# Editing a nanobody against an AlpA family phage regulatory protein

The target is an AlpA family phage regulatory protein from Gammaproteobacteria.

Target sequence: MPLSEALISISEMTKLVNRNRQTLWSWWNTGKFPSPILQNGKTLGWRESDYIEWLRRNQAQVSVERQVRKAC

Starting nanobody, numbered sequentially rather than by an antibody scheme: QVQLQESGGGLVQAGGSLRLSCAASGYALSDYINGWYRQAPGKEREFVAAILTDGDTNYADSVKGRFTISRDNAKNTVYLQMNSLKPEDTAVYYCAAVDDDDYWTYYWGQGTQVTVSS

Modelled complex:
């Protein structure tokens, strides 16, 4: 049942990332955050897997940045 | 209800400038996110620029430094000043209003064609 999968709503995501709604809107529109599922001009939310992947990439980015700073 | 009407598109030479206008009705500009998107043939609609309710602006990397979004709340009109135009900017440009509700509901204009010749 593809429609039985719960999505992370905008309200829930703002709490998870600790940012207001328009900051979150700007993030996904400028490529800093995964695209949500859209339907008929409305943003339904994000798959949990897309959010977890974004977290993983940010953690990997932080580790690379520390490595570069340490080598300098 | 929310209605958006673009104007100002046309044919322009590379390196030239155009200014697009979006006349809005059914809402006050300061209550919604207002933006511009574009769609070239065979491509998906892509984000170009937005002005948030507080007046802060966002731009796609491909247009930063060349395009400027602005608004005139008294005329209820949003503008996109496009400078240093490139053939890659050729597209139908759409004005959008985004209600900052639980769904970020999008409202769209009909689009205006911008063609940049080399």
């Amino acid at each position: 049942m593809p429609l039985s999968e719960a999505l992370i709503s905008i309200s829930e995501m703002t709490k998870l990332v600790n940012r207001n709604r328009q900051t979150l809107w700007s993030w996904w529109n400028t490529g800093k955050f995964p695209s949500p599922i859209l339907q008929n001009g409305k943003t339904l939310g994000w798959r949990e897997s897309d959010y977890i992947e974004w977290l993983r990439r940010n953690q990997a980015q932080v580790s690379v940045e520390r490595q570069v700073r340490k080598a300098c | 209800q929310v209605q958006l009407q673009e104007s100002g598109g046309g044919l322009v030479q590379a390196g030239g400038s155009l200014r697009l206008s979006c006349a809005a009705s059914g809402y006050a500009l300061s209550d919604y996110i207002n933006g511009w998107y574009r769609q070239a043939p065979g491509k998906e609609r892509e984000f170009v620029a937005a002005i948030l309710t507080d007046g802060d602006t966002n731009y796609a990397d491909s247009v930063k430094g060349r395009f400027t979004i602005s608004r005139d709340n008294a005329k209820n009109t949003v503008y996109l000043q496009m400078n240093s135009l490139k053939p890659e900017d050729t597209a139908v440009y759409y004005c959008a209003a985004v209600d900052d509700d639980d769904y970020w509901t999008y409202y769209w204009g009909q689009g205006t064609q911008v063609t940049v010749s080399s």

All structures and outcomes here are computed predictions, and none has been checked by experiment.

## 1. A50P + L52M

With A50P + L52M in CDR2, computed binding goes down sharply from the starting design. Both positions still meet target Trp25, but Met52 lacks leucine's contact with target Gln22, and binder Asn58 loses its hydrogen bond to target Ser26. Proline has no backbone NH and may distort this stretch, though either edit could be responsible.

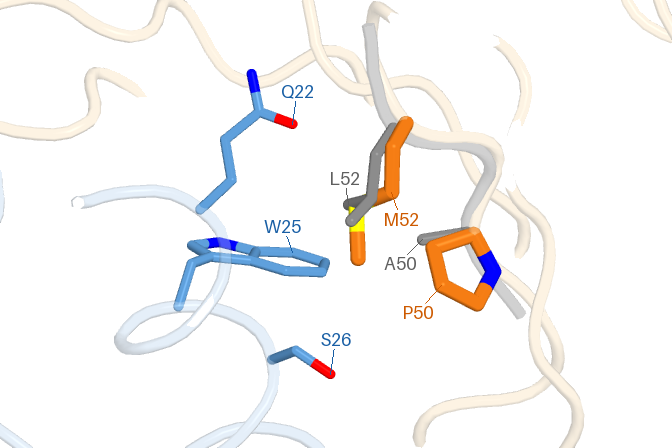
A50P + L52M near target Gln22, Trp25 and Ser26, with old side chains in gray, new ones in orange and target residues in blue. The close-ups each come from a single predicted structure, whose polar contacts are dashed; only those that persist from model to model count as bonds in the text.

## 2. I33F + Y106V

I33F + Y106V gives a better predicted binder and becomes the best design so far. In CDR1, Phe33 rests against target Gln22 and Trp25, as isoleucine did. In CDR3, Val106 gives up tyrosine's hydrogen bond to Trp25 but keeps the backbone bond with target Gly41. Binder Asp54 also gains a hydrogen bond to Gln22. Neither edit can take the credit alone.

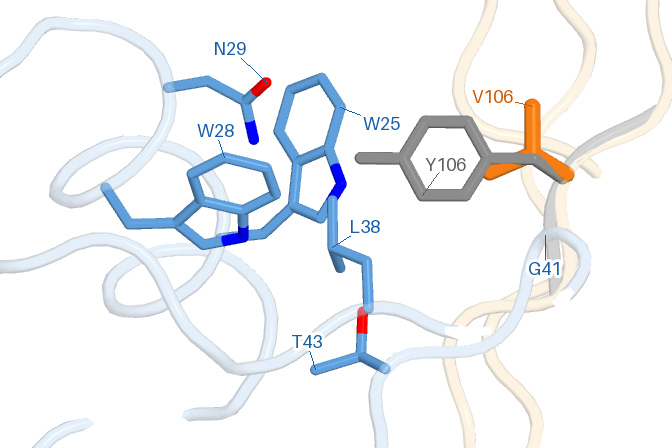
Y106V among target Trp25, Trp28, Asn29, Leu38, Gly41 and Thr43.

## 3. Y59I + D100I

The modelled interaction gets weaker with Y59I + D100I. Binder Asp100 in CDR3 forms a salt bridge with target Arg21, whereas uncharged isoleucine offers only a backbone hydrogen bond. Losing the charge pair seems the likelier cause, since Tyr59 in CDR2 merely grazed target Thr30.

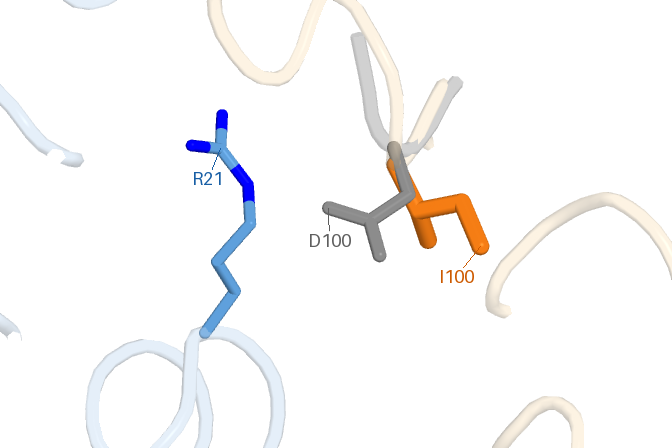
D100I beside target Arg21.

## 4. Y59L + T105S

Y59L + T105S makes a poorer predicted binder. Leu59 stays at the fringe near target Thr30, and Ser105 in CDR3 preserves threonine's hydrogen bond to target Lys42. The contacts do not explain the decline.

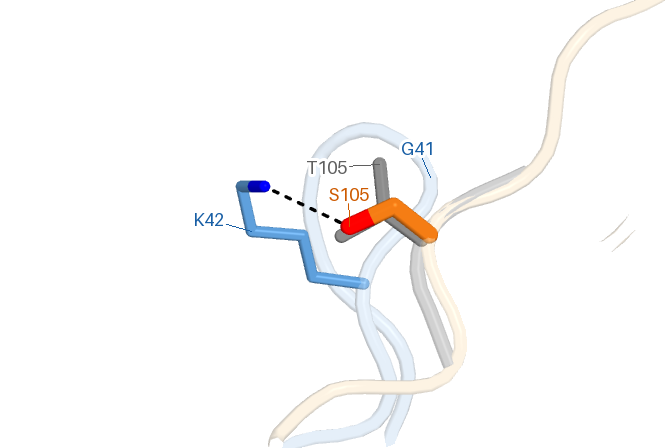
T105S with target Gly41 and Lys42.

## 5. T53H + D100Y

T53H + D100Y sends computed binding far down. His53 in CDR2 and Tyr100 both engage target Gln22, but position 100 loses its salt bridge to target Arg21. Binder Asp102 picks up that bridge, which apparently is not enough. The hydrogen bonds from binder Thr105 and Val106 to target Lys42 and Gly41 also vanish, suggesting a wider disturbance of CDR3.

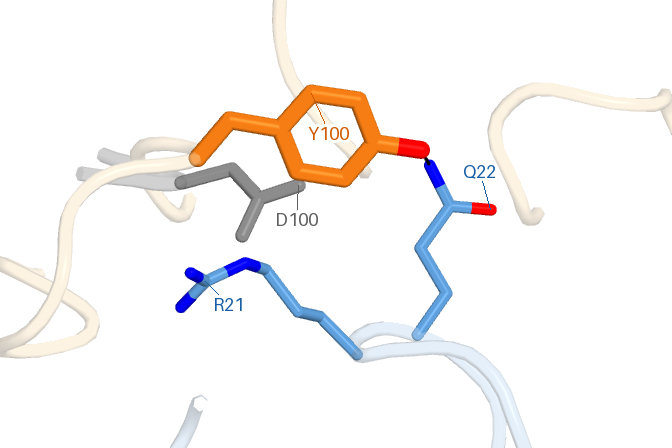
D100Y near target Arg21 and Gln22.

## 6. F33M + Y103D

The F33M + Y103D variant is a much poorer predicted binder. Met33 keeps phenylalanine's partners. In CDR3, Asp103 retains the contact with target Lys42 and the backbone bond with target Thr43, but binder Thr105 loses its bond to Lys42. An acid beside a lysine looks attractive, yet it may be a poor substitute for a broad aromatic surface.

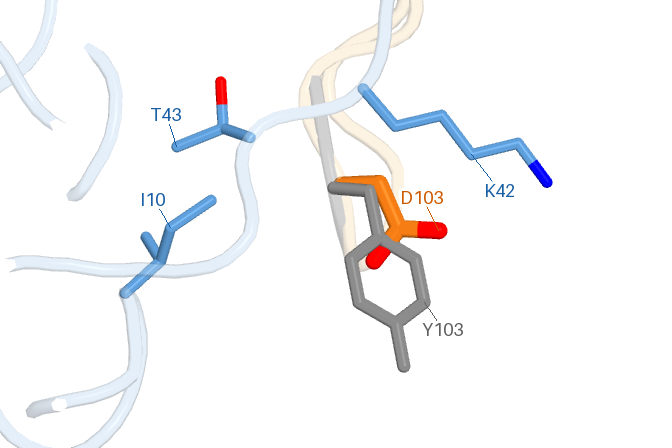
Y103D alongside target Ile10, Lys42 and Thr43.

## 7. D102Y + V106E

With D102Y + V106E, the modelled interaction gets stronger, and this variant is now the best design so far, with Phe33 carried along. Tyr102 in CDR3 brushes target Ser9 and Ser11 as well as Ile10 and Arg21, which aspartate already grazed. Glu106 keeps the backbone bond with target Gly41 and also nestles against that residue. Either added surface could help.

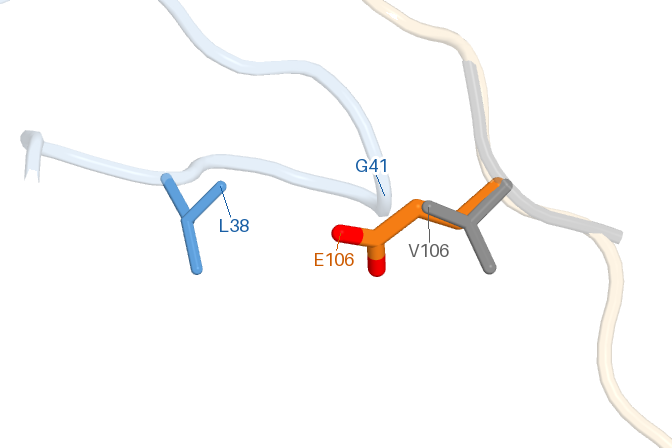
V106E next to target Leu38 and Gly41.

## 8. N58H + Y103I

Computed binding goes down steeply with N58H + Y103I. His58 in CDR2 touches target Ser26 but lacks asparagine's hydrogen bond to it and its contact with target Thr30. Ile103 keeps the backbone bond with target Thr43 but no longer reaches target Leu44, as tyrosine does in the best design so far. The shorter, branched side chain may cover this strand less well.

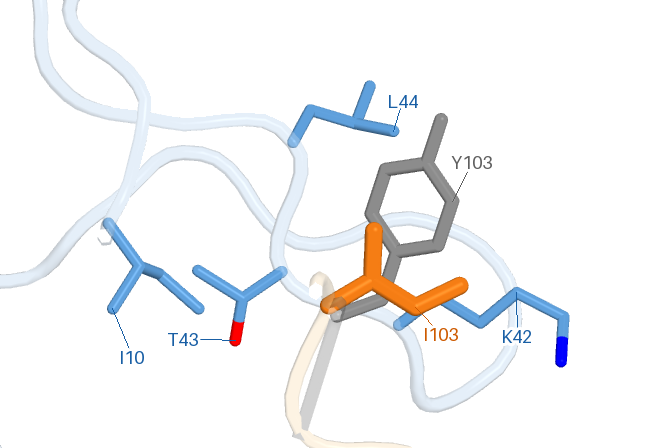
Y103I with target Ile10, Lys42, Thr43 and Leu44.

## 9. L52F + V98I

L52F + V98I yields a far poorer predicted binder. Both original residues lie against target Trp25. Ile98 in CDR3 still does, while Phe52 retains only target Gln22, and binder Asp54 loses its hydrogen bond to Gln22. Enlarging both side chains may crowd this patch.

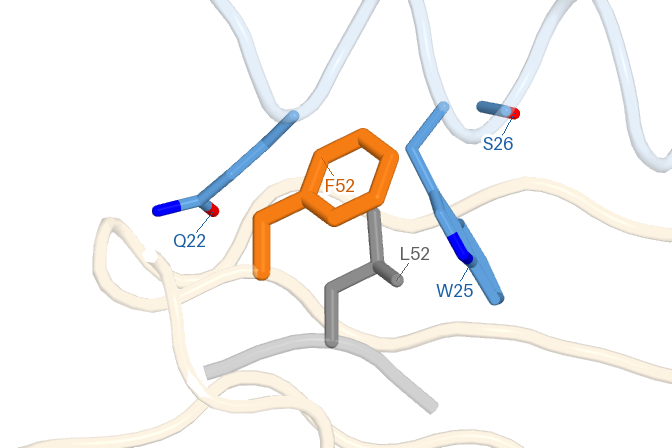
L52F beside target Gln22, Trp25 and Ser26.

## 10. A50L + Y59K

A50L + Y59K leaves computed binding about the same, so neither edit is kept. Leu50 extends alanine's contact with target Trp25 to target Ser26, while Lys59 makes no lasting contact. Position 50 appears to have room for a larger aliphatic group, although opposing effects could be cancelling.

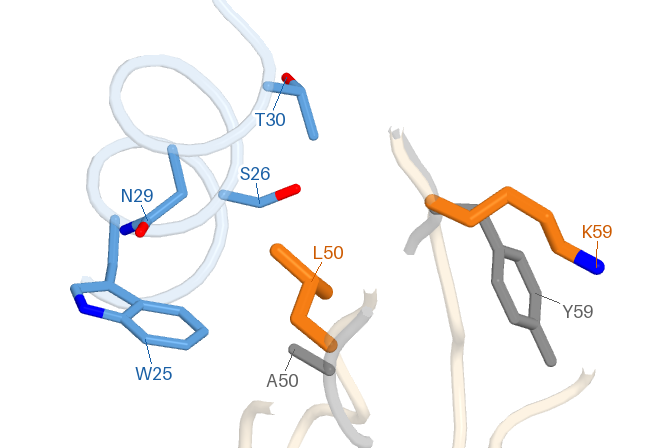
A50L + Y59K near target Trp25, Ser26, Asn29 and Thr30.

## 11. L52V + D100S

After L52V + D100S, the modelled interaction is much weaker. Val52 still meets target Gln22 and Trp25, but Ser100 trades the salt bridge to target Arg21 for a backbone hydrogen bond. As with isoleucine and tyrosine here, the missing negative charge is a plausible cause, though the smaller valine may contribute.

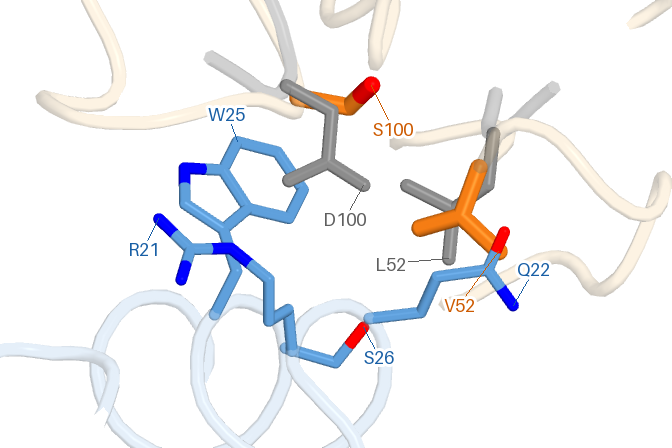
L52V + D100S with target Arg21, Gln22, Trp25 and Ser26.

## 12. W104F + E106K

W104F + E106K produces a much poorer predicted binder, and the nanobody shifts on the target. Binder Trp104 in CDR3 sits among target Ile10, Arg21, Leu24, Trp25, Trp28, Thr43 and Trp46. The smaller phenylalanine loses Leu24, Thr43 and Trp46, probably underfilling this largely hydrophobic pocket. Lys106 reverses the charge and loses the backbone bond with target Gly41, so both edits are suspects.

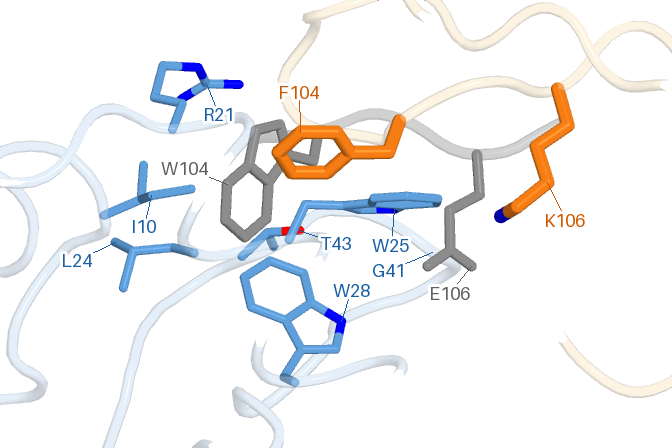
W104F + E106K among target Ile10, Arg21, Leu24, Trp25, Trp28, Gly41 and Thr43.

## 13. V98T + D101Y

With V98T + D101Y in CDR3, computed binding drops a long way. Thr98 still touches target Trp25, but brings a hydroxyl to a nonpolar contact. Tyr101 keeps aspartate's backbone bond to target Arg21. The backbone pairing with target Thr43 moves from binder Tyr103 to Trp104, and binder Thr105 releases target Lys42, suggesting that the loop settles differently.

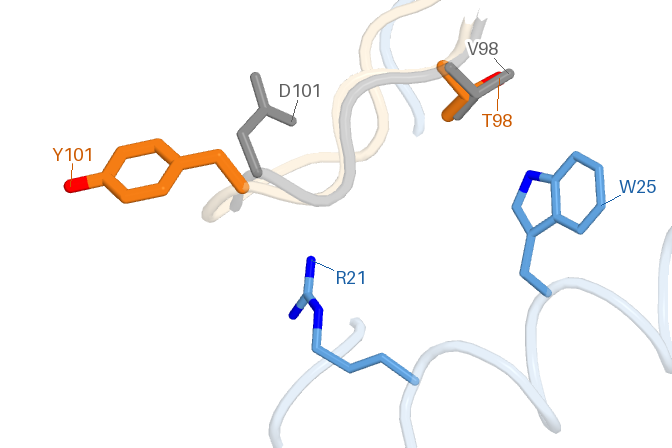
V98T + D101Y near target Arg21 and Trp25.

## 14. D56E + N58A

The modelled interaction is essentially unchanged by D56E + N58A in CDR2, and the edits are set aside. Glu56, like aspartate, only skims target Gln22. Ala58 gives up the hydrogen bond to target Ser26, which therefore seems dispensable. That points toward Y103I, or histidine's bulk, as the problem in variant 8.

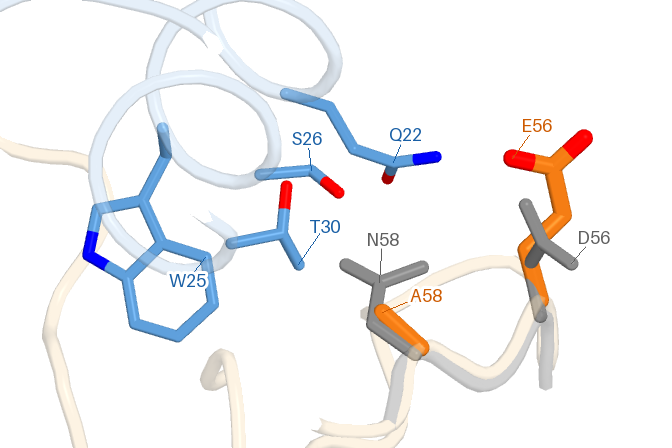
D56E + N58A with target Gln22, Trp25, Ser26 and Thr30.

## 15. T53R + Y103L

T53R + Y103L is a far poorer predicted binder. The variant cannot be placed reliably on the target, so its contacts are unknown. Binder Thr53 was only lightly touching target Gln22, while Tyr103 covered target Lys42 and Leu44. Losing that ring again may matter, as may the new bulk and charge at 53.

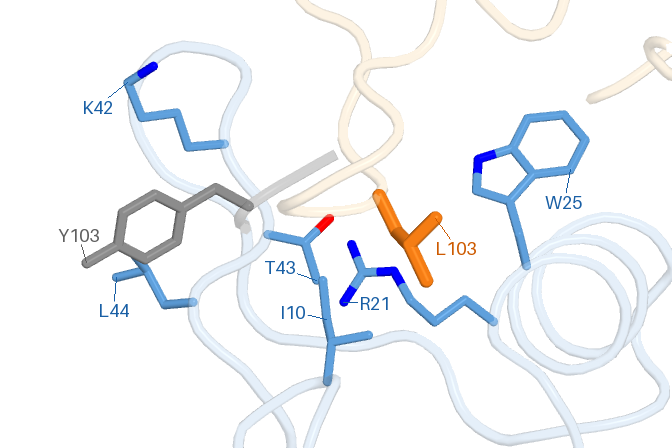
Y103L, with the variant laid onto the earlier design's pose, near target Ile10, Arg21, Trp25, Lys42, Thr43 and Leu44.

## 16. Y102E + W104I

Computed binding falls heavily with Y102E + W104I, and again the modelled placement is too uncertain to read contacts from. Binder Tyr102 was peripheral, whereas Trp104 filled the hydrophobic pocket. Isoleucine's inability to replace that large ring is the likelier explanation, consistent with the phenylalanine variant.

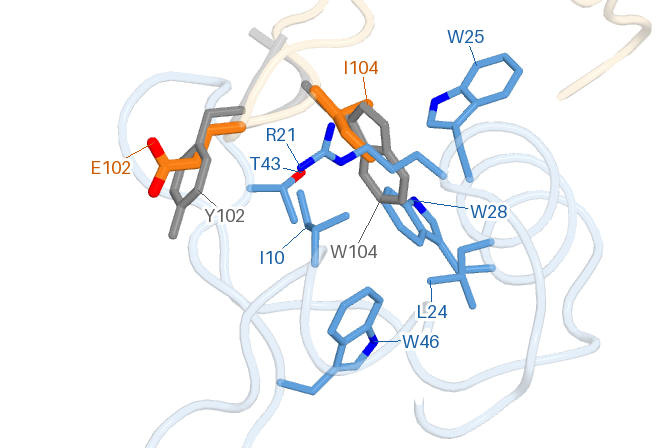
Y102E + W104I with target Ile10, Arg21, Leu24, Trp25, Trp28, Thr43 and Trp46.

## 17. F33I + L52Q

F33I + L52Q is about as good a predicted binder as the best design so far, which stays in place. Both positions previously touched target Gln22 and Trp25; now Ile33 meets only Trp25 and Gln52 only Gln22. Phe33 thus appears nonessential, and losing the contact between position 52 and Trp25 probably does not explain variant 9 by itself.

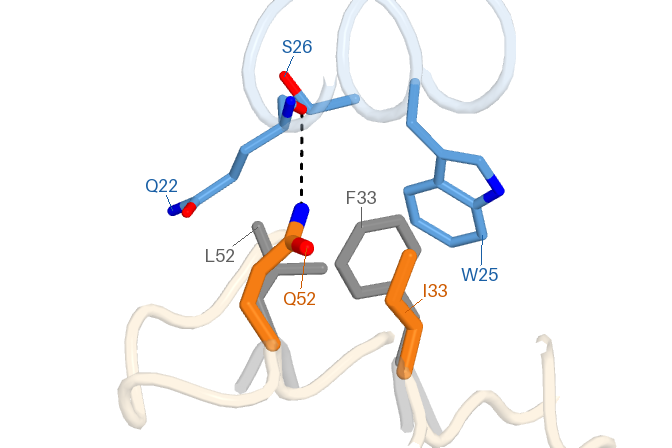
F33I + L52Q beside target Gln22, Trp25 and Ser26.

## 18. D101S + E106T

The modelled interaction gets far weaker with D101S + E106T. Ser101 and Thr106 keep their backbone bonds to target Arg21 and Gly41, respectively, but threonine fits less closely against Gly41. As in variant 13, the pairing with target Thr43 slips to binder Trp104 and the bond to target Lys42 disappears. Both variants replace Asp101, hinting that it helps shape the loop.

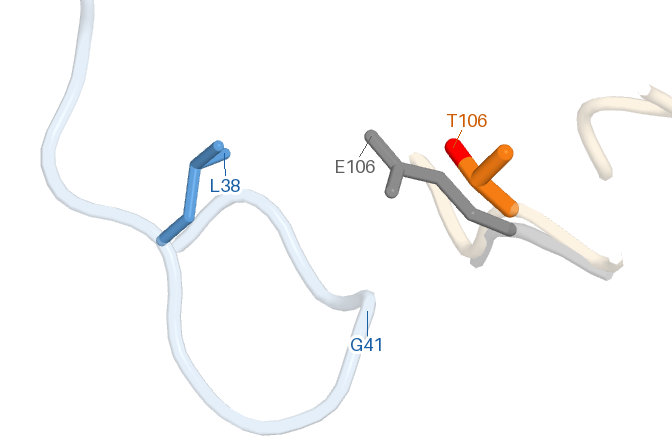
E106T next to target Leu38 and Gly41.

## 19. Y59F + T105L

Y59F + T105L lowers computed binding substantially. Phe59 grazes target Thr30 much as tyrosine did. Leu105, lacking a hydroxyl, loses the hydrogen bond to target Lys42 and finds no stable replacement contact. This probably contributes, although the decline with serine in variant 4 suggests that a hydroxyl may not be the whole story.

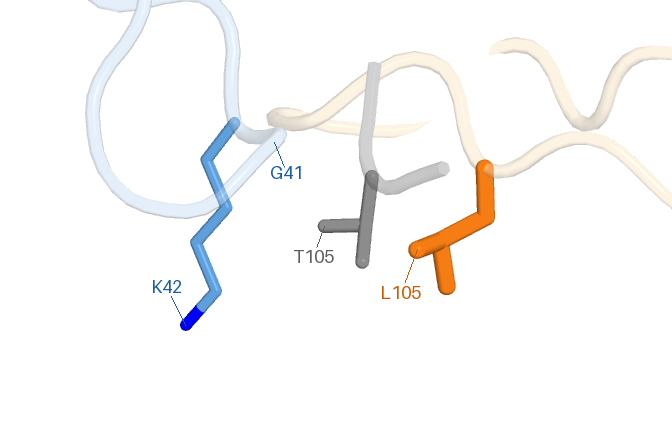
T105L with target Gly41 and Lys42.

## The best design overall

Variant 7 is the best overall. It differs from the start by I33F + D102Y + Y106E and is a far better predicted binder, with a confidently modelled interface.

Final sequence: QVQLQESGGGLVQAGGSLRLSCAASGYALSDYFNGWYRQAPGKEREFVAAILTDGDTNYADSVKGRFTISRDNAKNTVYLQMNSLKPEDTAVYYCAAVDDDYYWTEYWGQGTQVTVSS

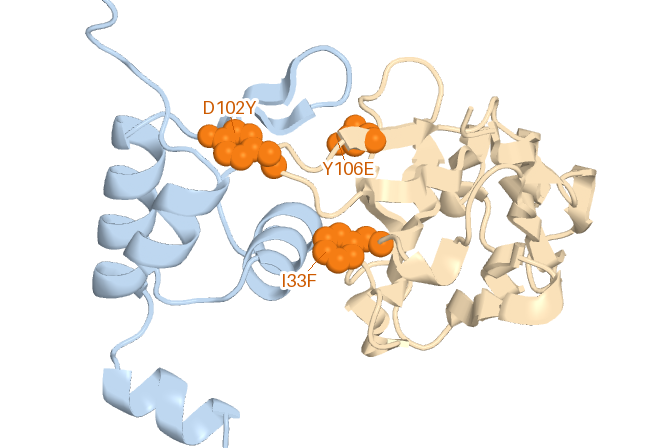
The whole final complex, with the target in pale blue, the binder in pale orange and side chains that differ from the start as orange spheres.

## What this target wants from a binder

Because the edits came in pairs, preferences at single positions are inferences. The predictions chiefly favor an intact CDR3: tryptophan at 104 to fill the hydrophobic pocket, aspartate at 100 to pair with target Arg21, and aspartate at 101, perhaps for loop shape. Along the target's Gly41 to Leu44 stretch, they favor tyrosine at 103, threonine at 105 and a residue at 106 that keeps the backbone pairing, with glutamate in the best design. Tyrosine suits the rim at 102.

Around target Gln22 and Trp25, the favored design has nonpolar binder residues: Phe33, Ala50, Leu52 and Val98. Framework residues Tyr37 and Phe47 add contacts at target Asn29, with Phe47 also reaching Thr30. Some variation at binder positions 33, 50, 52, 56, 58 and 59 is tolerated, without a net predicted gain.

The predictions argue against shrinking binder Trp104, replacing Tyr103 with a nonaromatic residue, removing the charge at 100 or 101, or losing the hydrogen bond from Thr105. Proline at 50, added bulk at 52 and 98 together, and lysine at 106 also warrant caution.